Researcher: The target is a bacterial antibiotic biosynthesis monooxygenase, with this sequence: MIARHWRGWTTPENADAYESLLLTHILPGIEKIEGHCGGYLLRKDEPSEVEFIVLNLFDSLDAVKRFAGPDYSVALFEPEALALLSRVETAASHYEVRRAGSSDPDGK

The starting design is an 86-residue minibinder: SIKQSMVRIARKYGGQADYVAESSMEEYERYRERLLRDLDEAVERWEREIEREPDEAEAEQIRTIVPLFVYWVNRLLEEIEERLNQ

Backbone model:
Amino acid sequence: MIARHWRGWTTPENADAYESLLLTHILPGIEKIEGHCGGYLLRKDEPSEVEFIVLNLFDSLDAVKRFAGPDYSVALFEPEALALLSRVETAASHYEVRRAGSSDPDGK
Amino acid sequence: SIKQSMVRIARKYGGQADYVAESSMEEYERYRERLLRDLDEAVERWEREIEREPDEAEAEQIRTIVPLFVYWVNRLLEEIEERLNQ
Repeated sequence: MIARHWRGWTTPENADAYESLLLTHILPGIEKIEGHCGGYLLRKDEPSEVEFIVLNLFDSLDAVKRFAGPDYSVALFEPEALALLSRVETAASHYEVRRAGSSDPDGK
Repeated sequence: SIKQSMVRIARKYGGQADYVAESSMEEYERYRERLLRDLDEAVERWEREIEREPDEAEAEQIRTIVPLFVYWVNRLLEEIEERLNQ
């Protein structure tokens, strides 16, 4: 299982619009990719900018490539997302998942 | 602004992509030429704007974003060309 991590930032004024674009368009599109296993959208509000982290889980690197293409380390942005972002990481980071936590506190 | 121009280009050419992919290499070549011309014009317009009213923070931001948009355009064009060659 591979975790794909990337970061982007908006101004405070653009943050809600960008989050809405992620929740209603971008993330639903990624979730349809064969081998997508889950993900998280993280948001951190600061006075001058809002940071977003998107963490998507894929069952393999081949699944990541189905989403991102053969040059999978390049951050792939919809043009509408680029218009809302004030700062971006141009590369996504990839991690091997060694453990996923249980959501059942009694079952472990 | 150049960001608004990028969105306008993406909507125009993204919306035509399926039609072009089902047409011909001649239609694809005209489509690609029009897209690249519109992109060049948007960048040139932005460059004239920053020469008139310099904003180095905005210019640095745009220099980061433009290559990502070009990457997106290249992926769009590659997908269309691949479908035409099937």

Where do they meet?

Modeller: Every structure and binding outcome here is a prediction from modelled complexes, with nothing measured. The site centres on the target helix containing Pro79, Glu80, Leu82 and Ala83, with neighbouring loops and a strand.

On binder helix 1, Lys3 touches target Ala83 and hydrogen-bonds to the backbone of target Leu85. Binder Ala10 meets target Pro79, while binder Val7 rests against target Glu80, which also forms a salt bridge with binder Arg11.

On binder helix 3, Gln61 hydrogen-bonds to the backbone of target Ser86, Ile65 touches target Leu82, and Leu68 lies among target Phe77, Leu82, Val88 and Thr90. Binder Tyr71 covers target Val74 and Leu76, and binder Phe69 and Trp72 lean on target Pro79.

Researcher: Each round is compared with the incumbent, the best design so far. Do the binder substitutions A10F and T64W make it less effective?

Modeller: Yes, much less effective, by prediction. Binder Ala10 sits against target Pro79, and binder Thr64 grazes target Val88 and Thr90. The variant cannot be placed reliably, so crowding by the larger rings is only a guess.

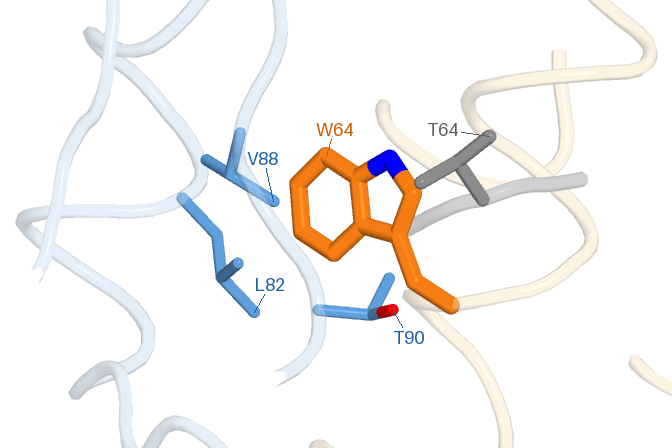
T64W beside target Leu82, Val88 and Thr90, with the old side chain gray, the new one orange and target residues blue. Dashes in these pictures mark polar contacts in a single prediction; a bond that most other predictions lack is treated as absent in the text.

Researcher: How is binding affected by I62Y and W72Y?

Modeller: Negatively, in the model. Binder Ile62 has no lasting target contact, while binder Trp72 meets target Pro79. Tyrosine offers a smaller ring there, but the variant's position is too uncertain to show what changes.

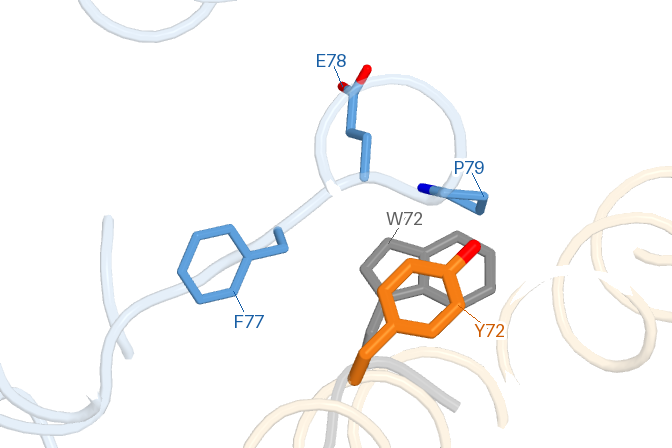
W72Y beside target Phe77, Glu78 and Pro79.

Researcher: After K3H and V7W, how well does it bind?

Modeller: It is expected to bind far less well. Both substitutions alter helix 1, where binder Lys3 reaches target Ala83 and Leu85 and binder Val7 meets target Glu80. Lost reach or added bulk could matter, though no dependable arrangement emerges.

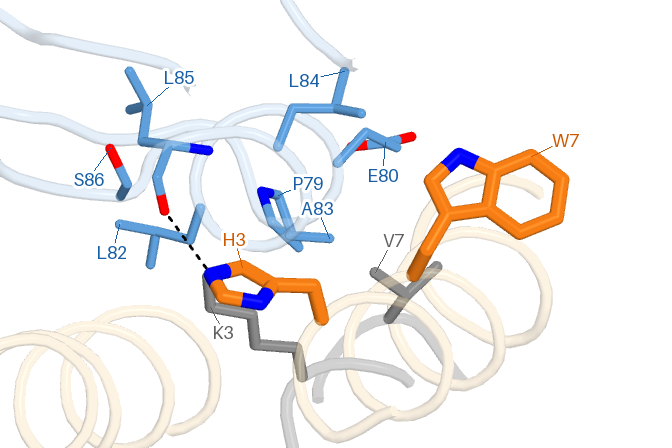
K3H and V7W near target Glu80, Ala83 and Leu85.

Researcher: Consider V7Y with I65V. Does that raise, lower or preserve binding?

Modeller: It lowers predicted binding sharply. The binder gains bulk where it faces target Glu80 and loses a carbon where it faces target Leu82. Again, the new contacts are uncertain. The starting design remains the incumbent.

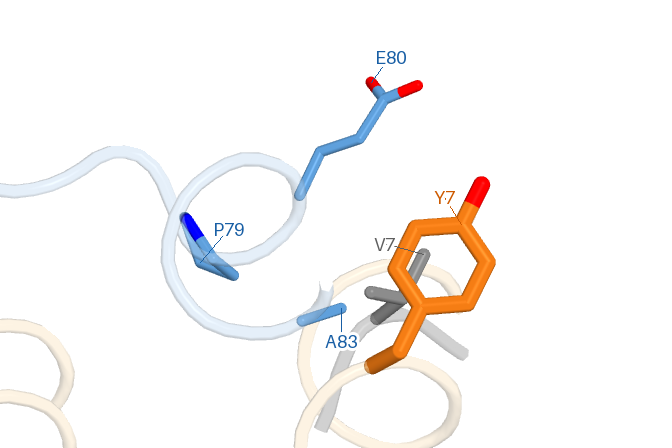
V7Y near target Pro79, Glu80 and Ala83.

Researcher: What do L39V and Q61H do to affinity?

Modeller: They raise predicted affinity greatly, and both enter the incumbent. Binder His61 keeps glutamine's contacts with target Ser86, adds a hydrogen bond to the backbone of target Leu85 and rests against target Arg87. A flat, polar ring plausibly suits this stretch of backbone. Binder Tyr71, Trp72 and Arg75 also gain contact with target Asp71, Leu76 and Ala68, respectively. Binder position 39, in helix 2, stays off the interface, but its contribution cannot be separated.

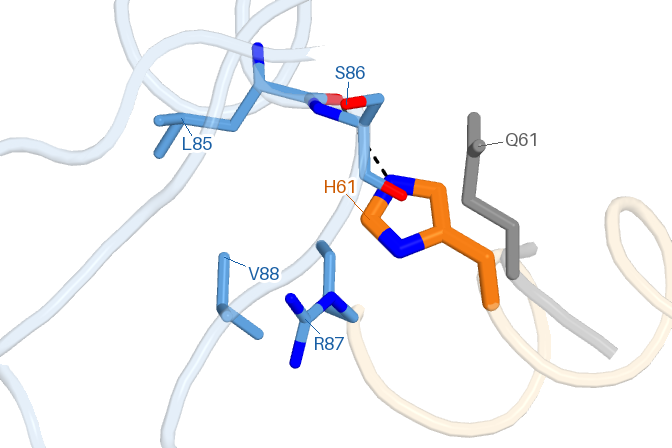
Q61H beside target Leu85, Ser86 and Arg87.

Researcher: In the model, do Y71E and E78V tighten or loosen the complex?

Modeller: Neither; the modelled binding is about the same. Binder Tyr71 hydrogen-bonds to the target backbone at Ala68 and Asp71 and covers target Val74 and Leu76, while binder Glu78 skims target Pro70. Neither replacement keeps a steady contact, and binder Leu68, Trp72 and Arg75 lose some packing. The contacts do not explain why this costs so little. Neither substitution is kept.

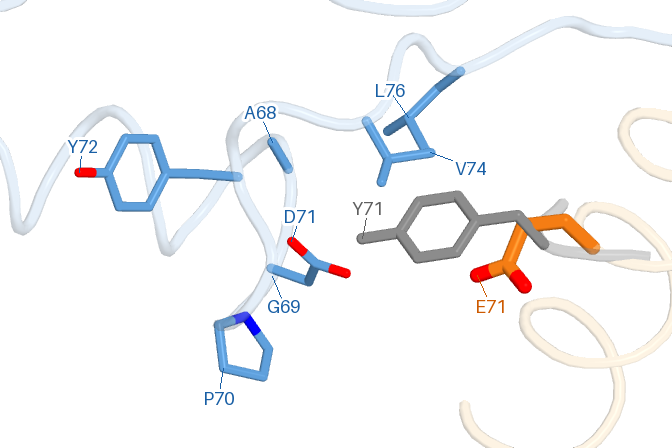
Y71E near target Ala68, Asp71, Val74 and Leu76.

Researcher: Do I65M and W72Y render the binder less effective?

Modeller: Yes, predicted binding is far weaker. Binder Met65 still touches target Leu82, but binder Tyr72 keeps only target Pro79, where tryptophan also spans target Leu76 and Glu78. The broader ring may be needed, although methionine's flexibility could also cost something. New packing by binder Val7 and Leu68 does not compensate.

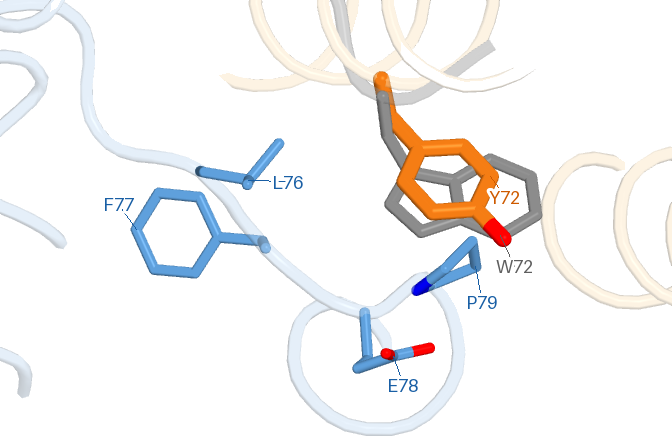
W72Y with target Leu76, Glu78 and Pro79.

Researcher: How does binding respond to W72R and E78T?

Modeller: Very negatively, by prediction. Binder Arg72 touches target Leu76 and Phe77 and forms a salt bridge with target Glu78, but abandons target Pro79. Binder Thr78 loses a faint contact with target Pro70, and binder Leu68 leaves target Leu82. A charge pair may be a poor exchange for nonpolar packing.

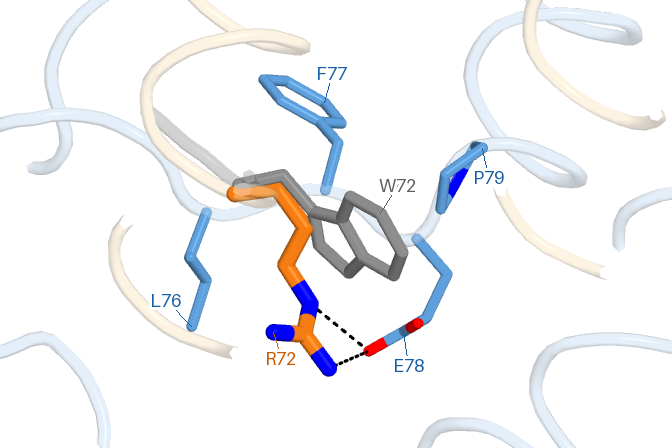
W72R with target Leu76, Phe77, Glu78 and Pro79.

Researcher: How well does it bind after E53L and E79L?

Modeller: Probably better, the model says, and both are carried forward. Neither binder position, 53 in a loop or 79 in helix 3, holds a target contact before or after. However, binder Arg75 gains hydrogen bonds to the target backbone at Lys65, Arg66 and Phe67. Removing a negative charge one helical turn away might free that arginine, but this is inference.

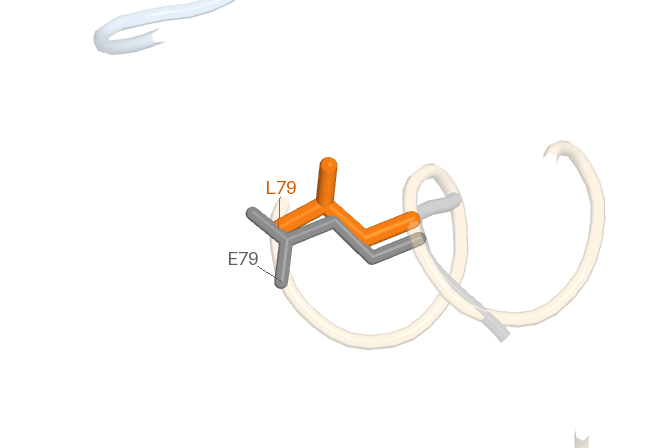
E79L on the binder, with no target residue near enough to draw.

Researcher: Take A10Y with H61D. Is binding raised, lowered or preserved?

Modeller: Greatly lowered, as computed. Binder Tyr10 adds target Glu80 to alanine's contact with target Pro79. Binder Asp61 only brushes target Ser86, losing histidine's backbone hydrogen bonds and its packing against target Arg87. Aspartate is shorter and normally cannot donate a side-chain hydrogen bond, which may explain part of the decline.

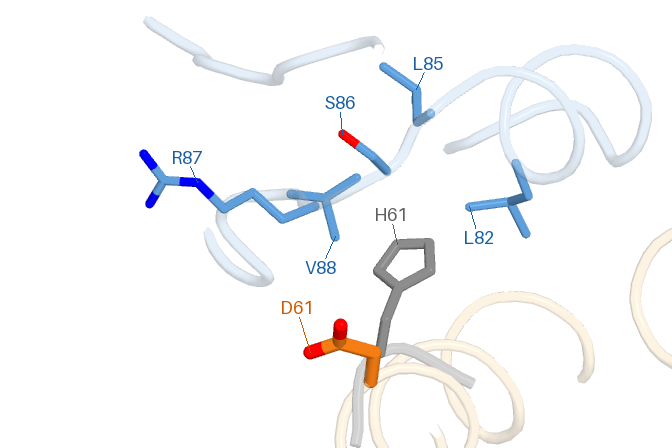
H61D beside target Leu85, Ser86 and Arg87.

Researcher: What do K3E and R11K do to affinity?

Modeller: Nothing meaningful; predicted affinity holds steady, and the incumbent stays. Binder Glu3 still touches target Ala83 but lacks the hydrogen bond to target Leu85, and binder Lys11 drops the salt bridge to target Glu80. These polar links seem to contribute little, perhaps because water competes for them.

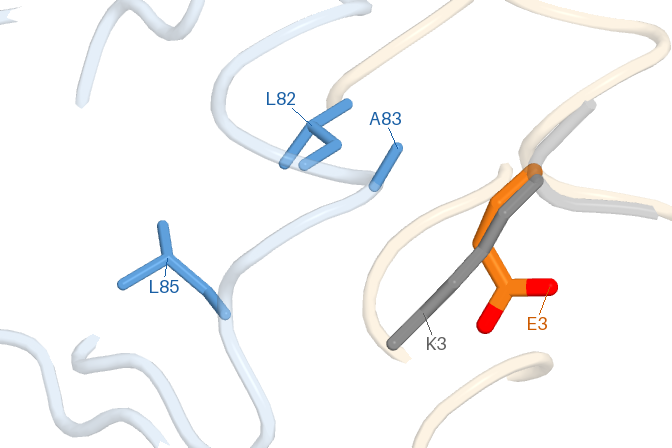
K3E near target Leu82, Ala83 and Leu85.

Researcher: Do F69L and E78W tighten or loosen the modelled complex?

Modeller: They loosen it greatly in the model. Binder Leu69 still meets target Pro79, and binder Trp78 turns a glancing contact into packing against target Gly69 and Pro70. Meanwhile, binder Arg75 loses its hydrogen bonds to target Lys65 and Arg66 and its contact with target Ala68. The tryptophan may displace that arginine, and leucine may cover proline less well than a ring.

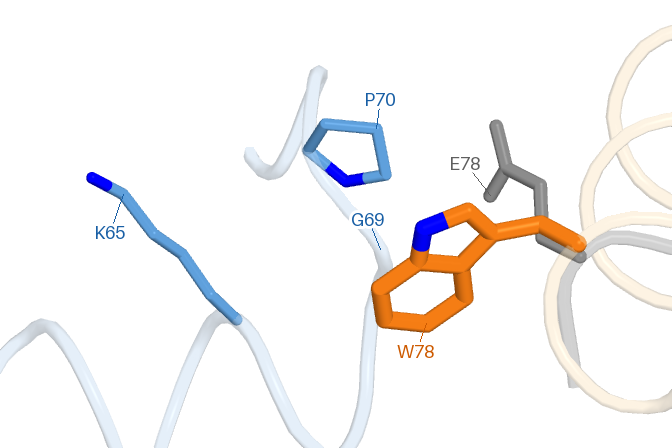
E78W near target Lys65, Gly69 and Pro70.

Researcher: Do F69W and R75L make the binder less effective?

Modeller: Yes, by a wide predicted margin. Binder Trp69 keeps target Pro79 and adds target Leu82. Binder Leu75 retains only target Leu76, and its hydrocarbon side chain cannot replace arginine's hydrogen bonds to the target backbone. That loss is a plausible cause, though the larger ring could also fit poorly.

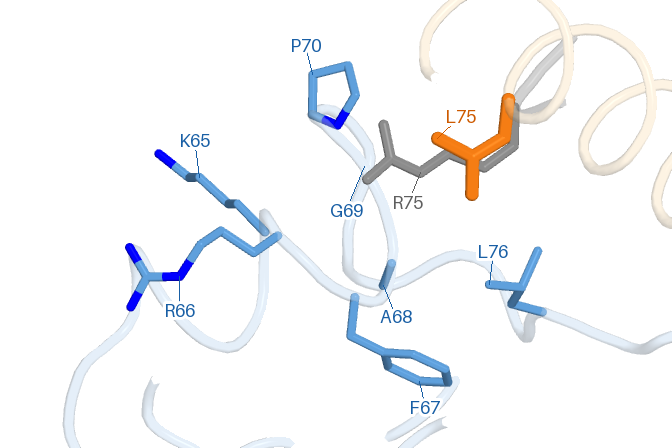
R75L with target Lys65, Arg66, Phe67 and Leu76.

Researcher: How is binding affected by W72R and R75W?

Modeller: Negatively, the prediction says. Binder Arg72 gains a salt bridge to target Glu78 and a hydrogen bond to the backbone of target Phe77, but leaves target Pro79. Binder Trp75 spreads across target Phe67 through Pro70, yet hydrogen-bonds only to Phe67. The ring and the charge appear better suited to their previous places.

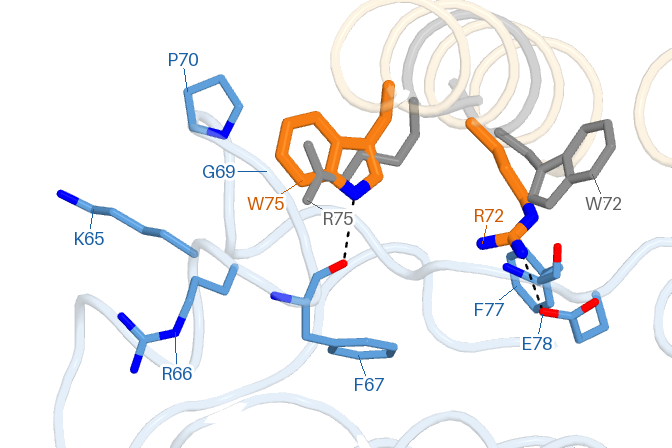
R75W and W72R with target Phe67, Pro70, Phe77 and Glu78.

Researcher: After A10G and Y71H, how well does it bind?

Modeller: It is predicted to bind better, and both join the incumbent. Binder Gly10 draws back to a faint contact with target Pro79. Binder His71 keeps target Val74 but gives up tyrosine's other contacts, while binder Trp72 gains target Phe77. Smaller residues may let their neighbours settle, though the contacts alone hardly explain the gain.

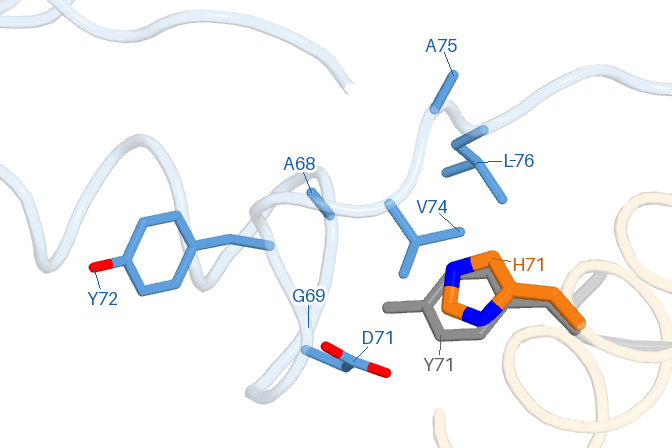
Y71H near target Asp71, Val74 and Leu76.

Researcher: Consider F69K and E78H. Do they raise, lower or preserve binding?

Modeller: They lower computed binding steeply. Unlike phenylalanine, binder Lys69 only grazes target Pro79 and Leu82. Binder His78 rests on target Pro70, and binder His71 gains target Asp71, but binder Leu68 loses target Leu82 and binder Trp72 loses target Phe77 and Glu78. A charge in this nonpolar patch may unsettle the surrounding packing.

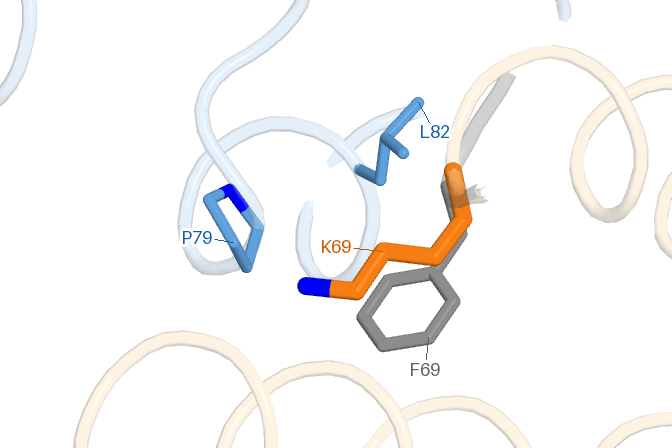
F69K beside target Pro79 and Leu82.

Researcher: What happens to affinity with G10I and F69I?

Modeller: Predicted affinity falls a long way. Binder Ile10 now presses against target Pro79, while binder Ile69 meets target Leu82 instead of that proline. A branched side chain from helix 1 seems not to replace the aromatic face from helix 3.

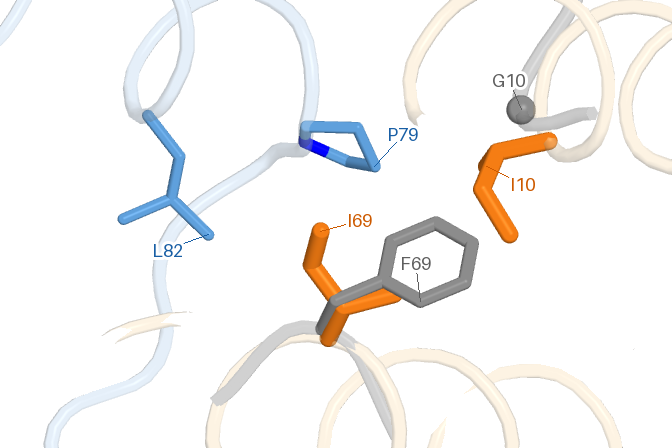
F69I and G10I with target Pro79 and Leu82.

Researcher: In the model, do V7W and W72Y tighten or loosen the complex?

Modeller: They loosen the modelled complex. Binder Trp7 still touches target Glu80, and binder Tyr72 keeps target Leu76, Glu78 and Pro79 but misses Phe77. Binder Arg11 loses its salt bridge, and binder Leu68 parts from target Leu82. Either substitution could be responsible.

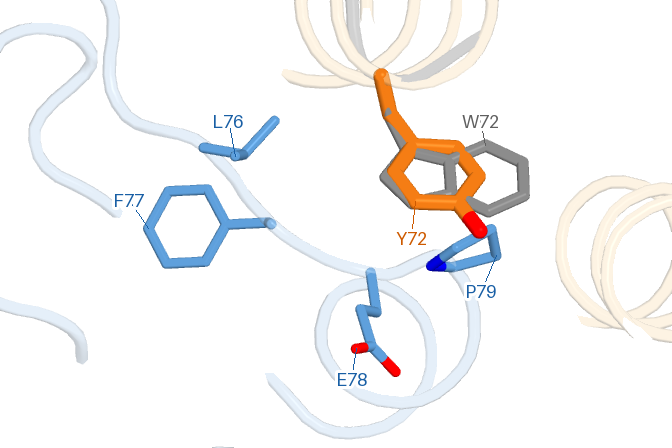
W72Y among target Leu76, Phe77, Glu78 and Pro79.

Researcher: Which design ranks highest overall?

Modeller: The one carrying A10G, L39V, E53L, Q61H, Y71H and E79L, predicted to bind far better than the start: SIKQSMVRIGRKYGGQADYVAESSMEEYERYRERLLRDVDEAVERWEREIERLPDEAEAEHIRTIVPLFVHWVNRLLELIEERLNQ

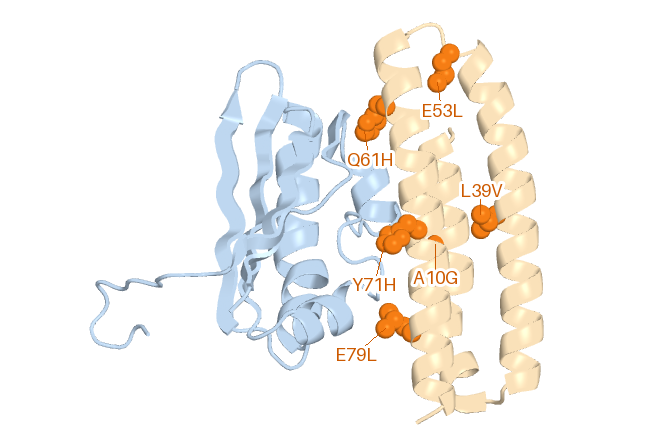
The whole final complex, with the target pale blue, the binder pale orange and side chains that differ from the start as orange spheres.

Researcher: What does this target want from a binder?

Modeller: The predictions favor a helix with a nonpolar centre and hydrogen-bond donors on either side. Binder Ile65 and Leu68 cover the patch around target Leu82, Phe69 offers an aromatic face to target Pro79, and Trp72 spans target Leu76 through Pro79. Flanking them, binder His61 engages the target backbone at Leu85 and Ser86, and binder Arg75 engages it from Lys65 to Phe67.

They also favor a small residue at binder position 10, and the paired leucines at 53 and 79, while tolerating change at 3, 11 and 71. They argue against replacing binder Phe69, Trp72 or Arg75, putting aspartate at 61, or adding bulk at 7 or 10, even when new contacts appear. Because every round pairs substitutions, each single-position preference remains an inference.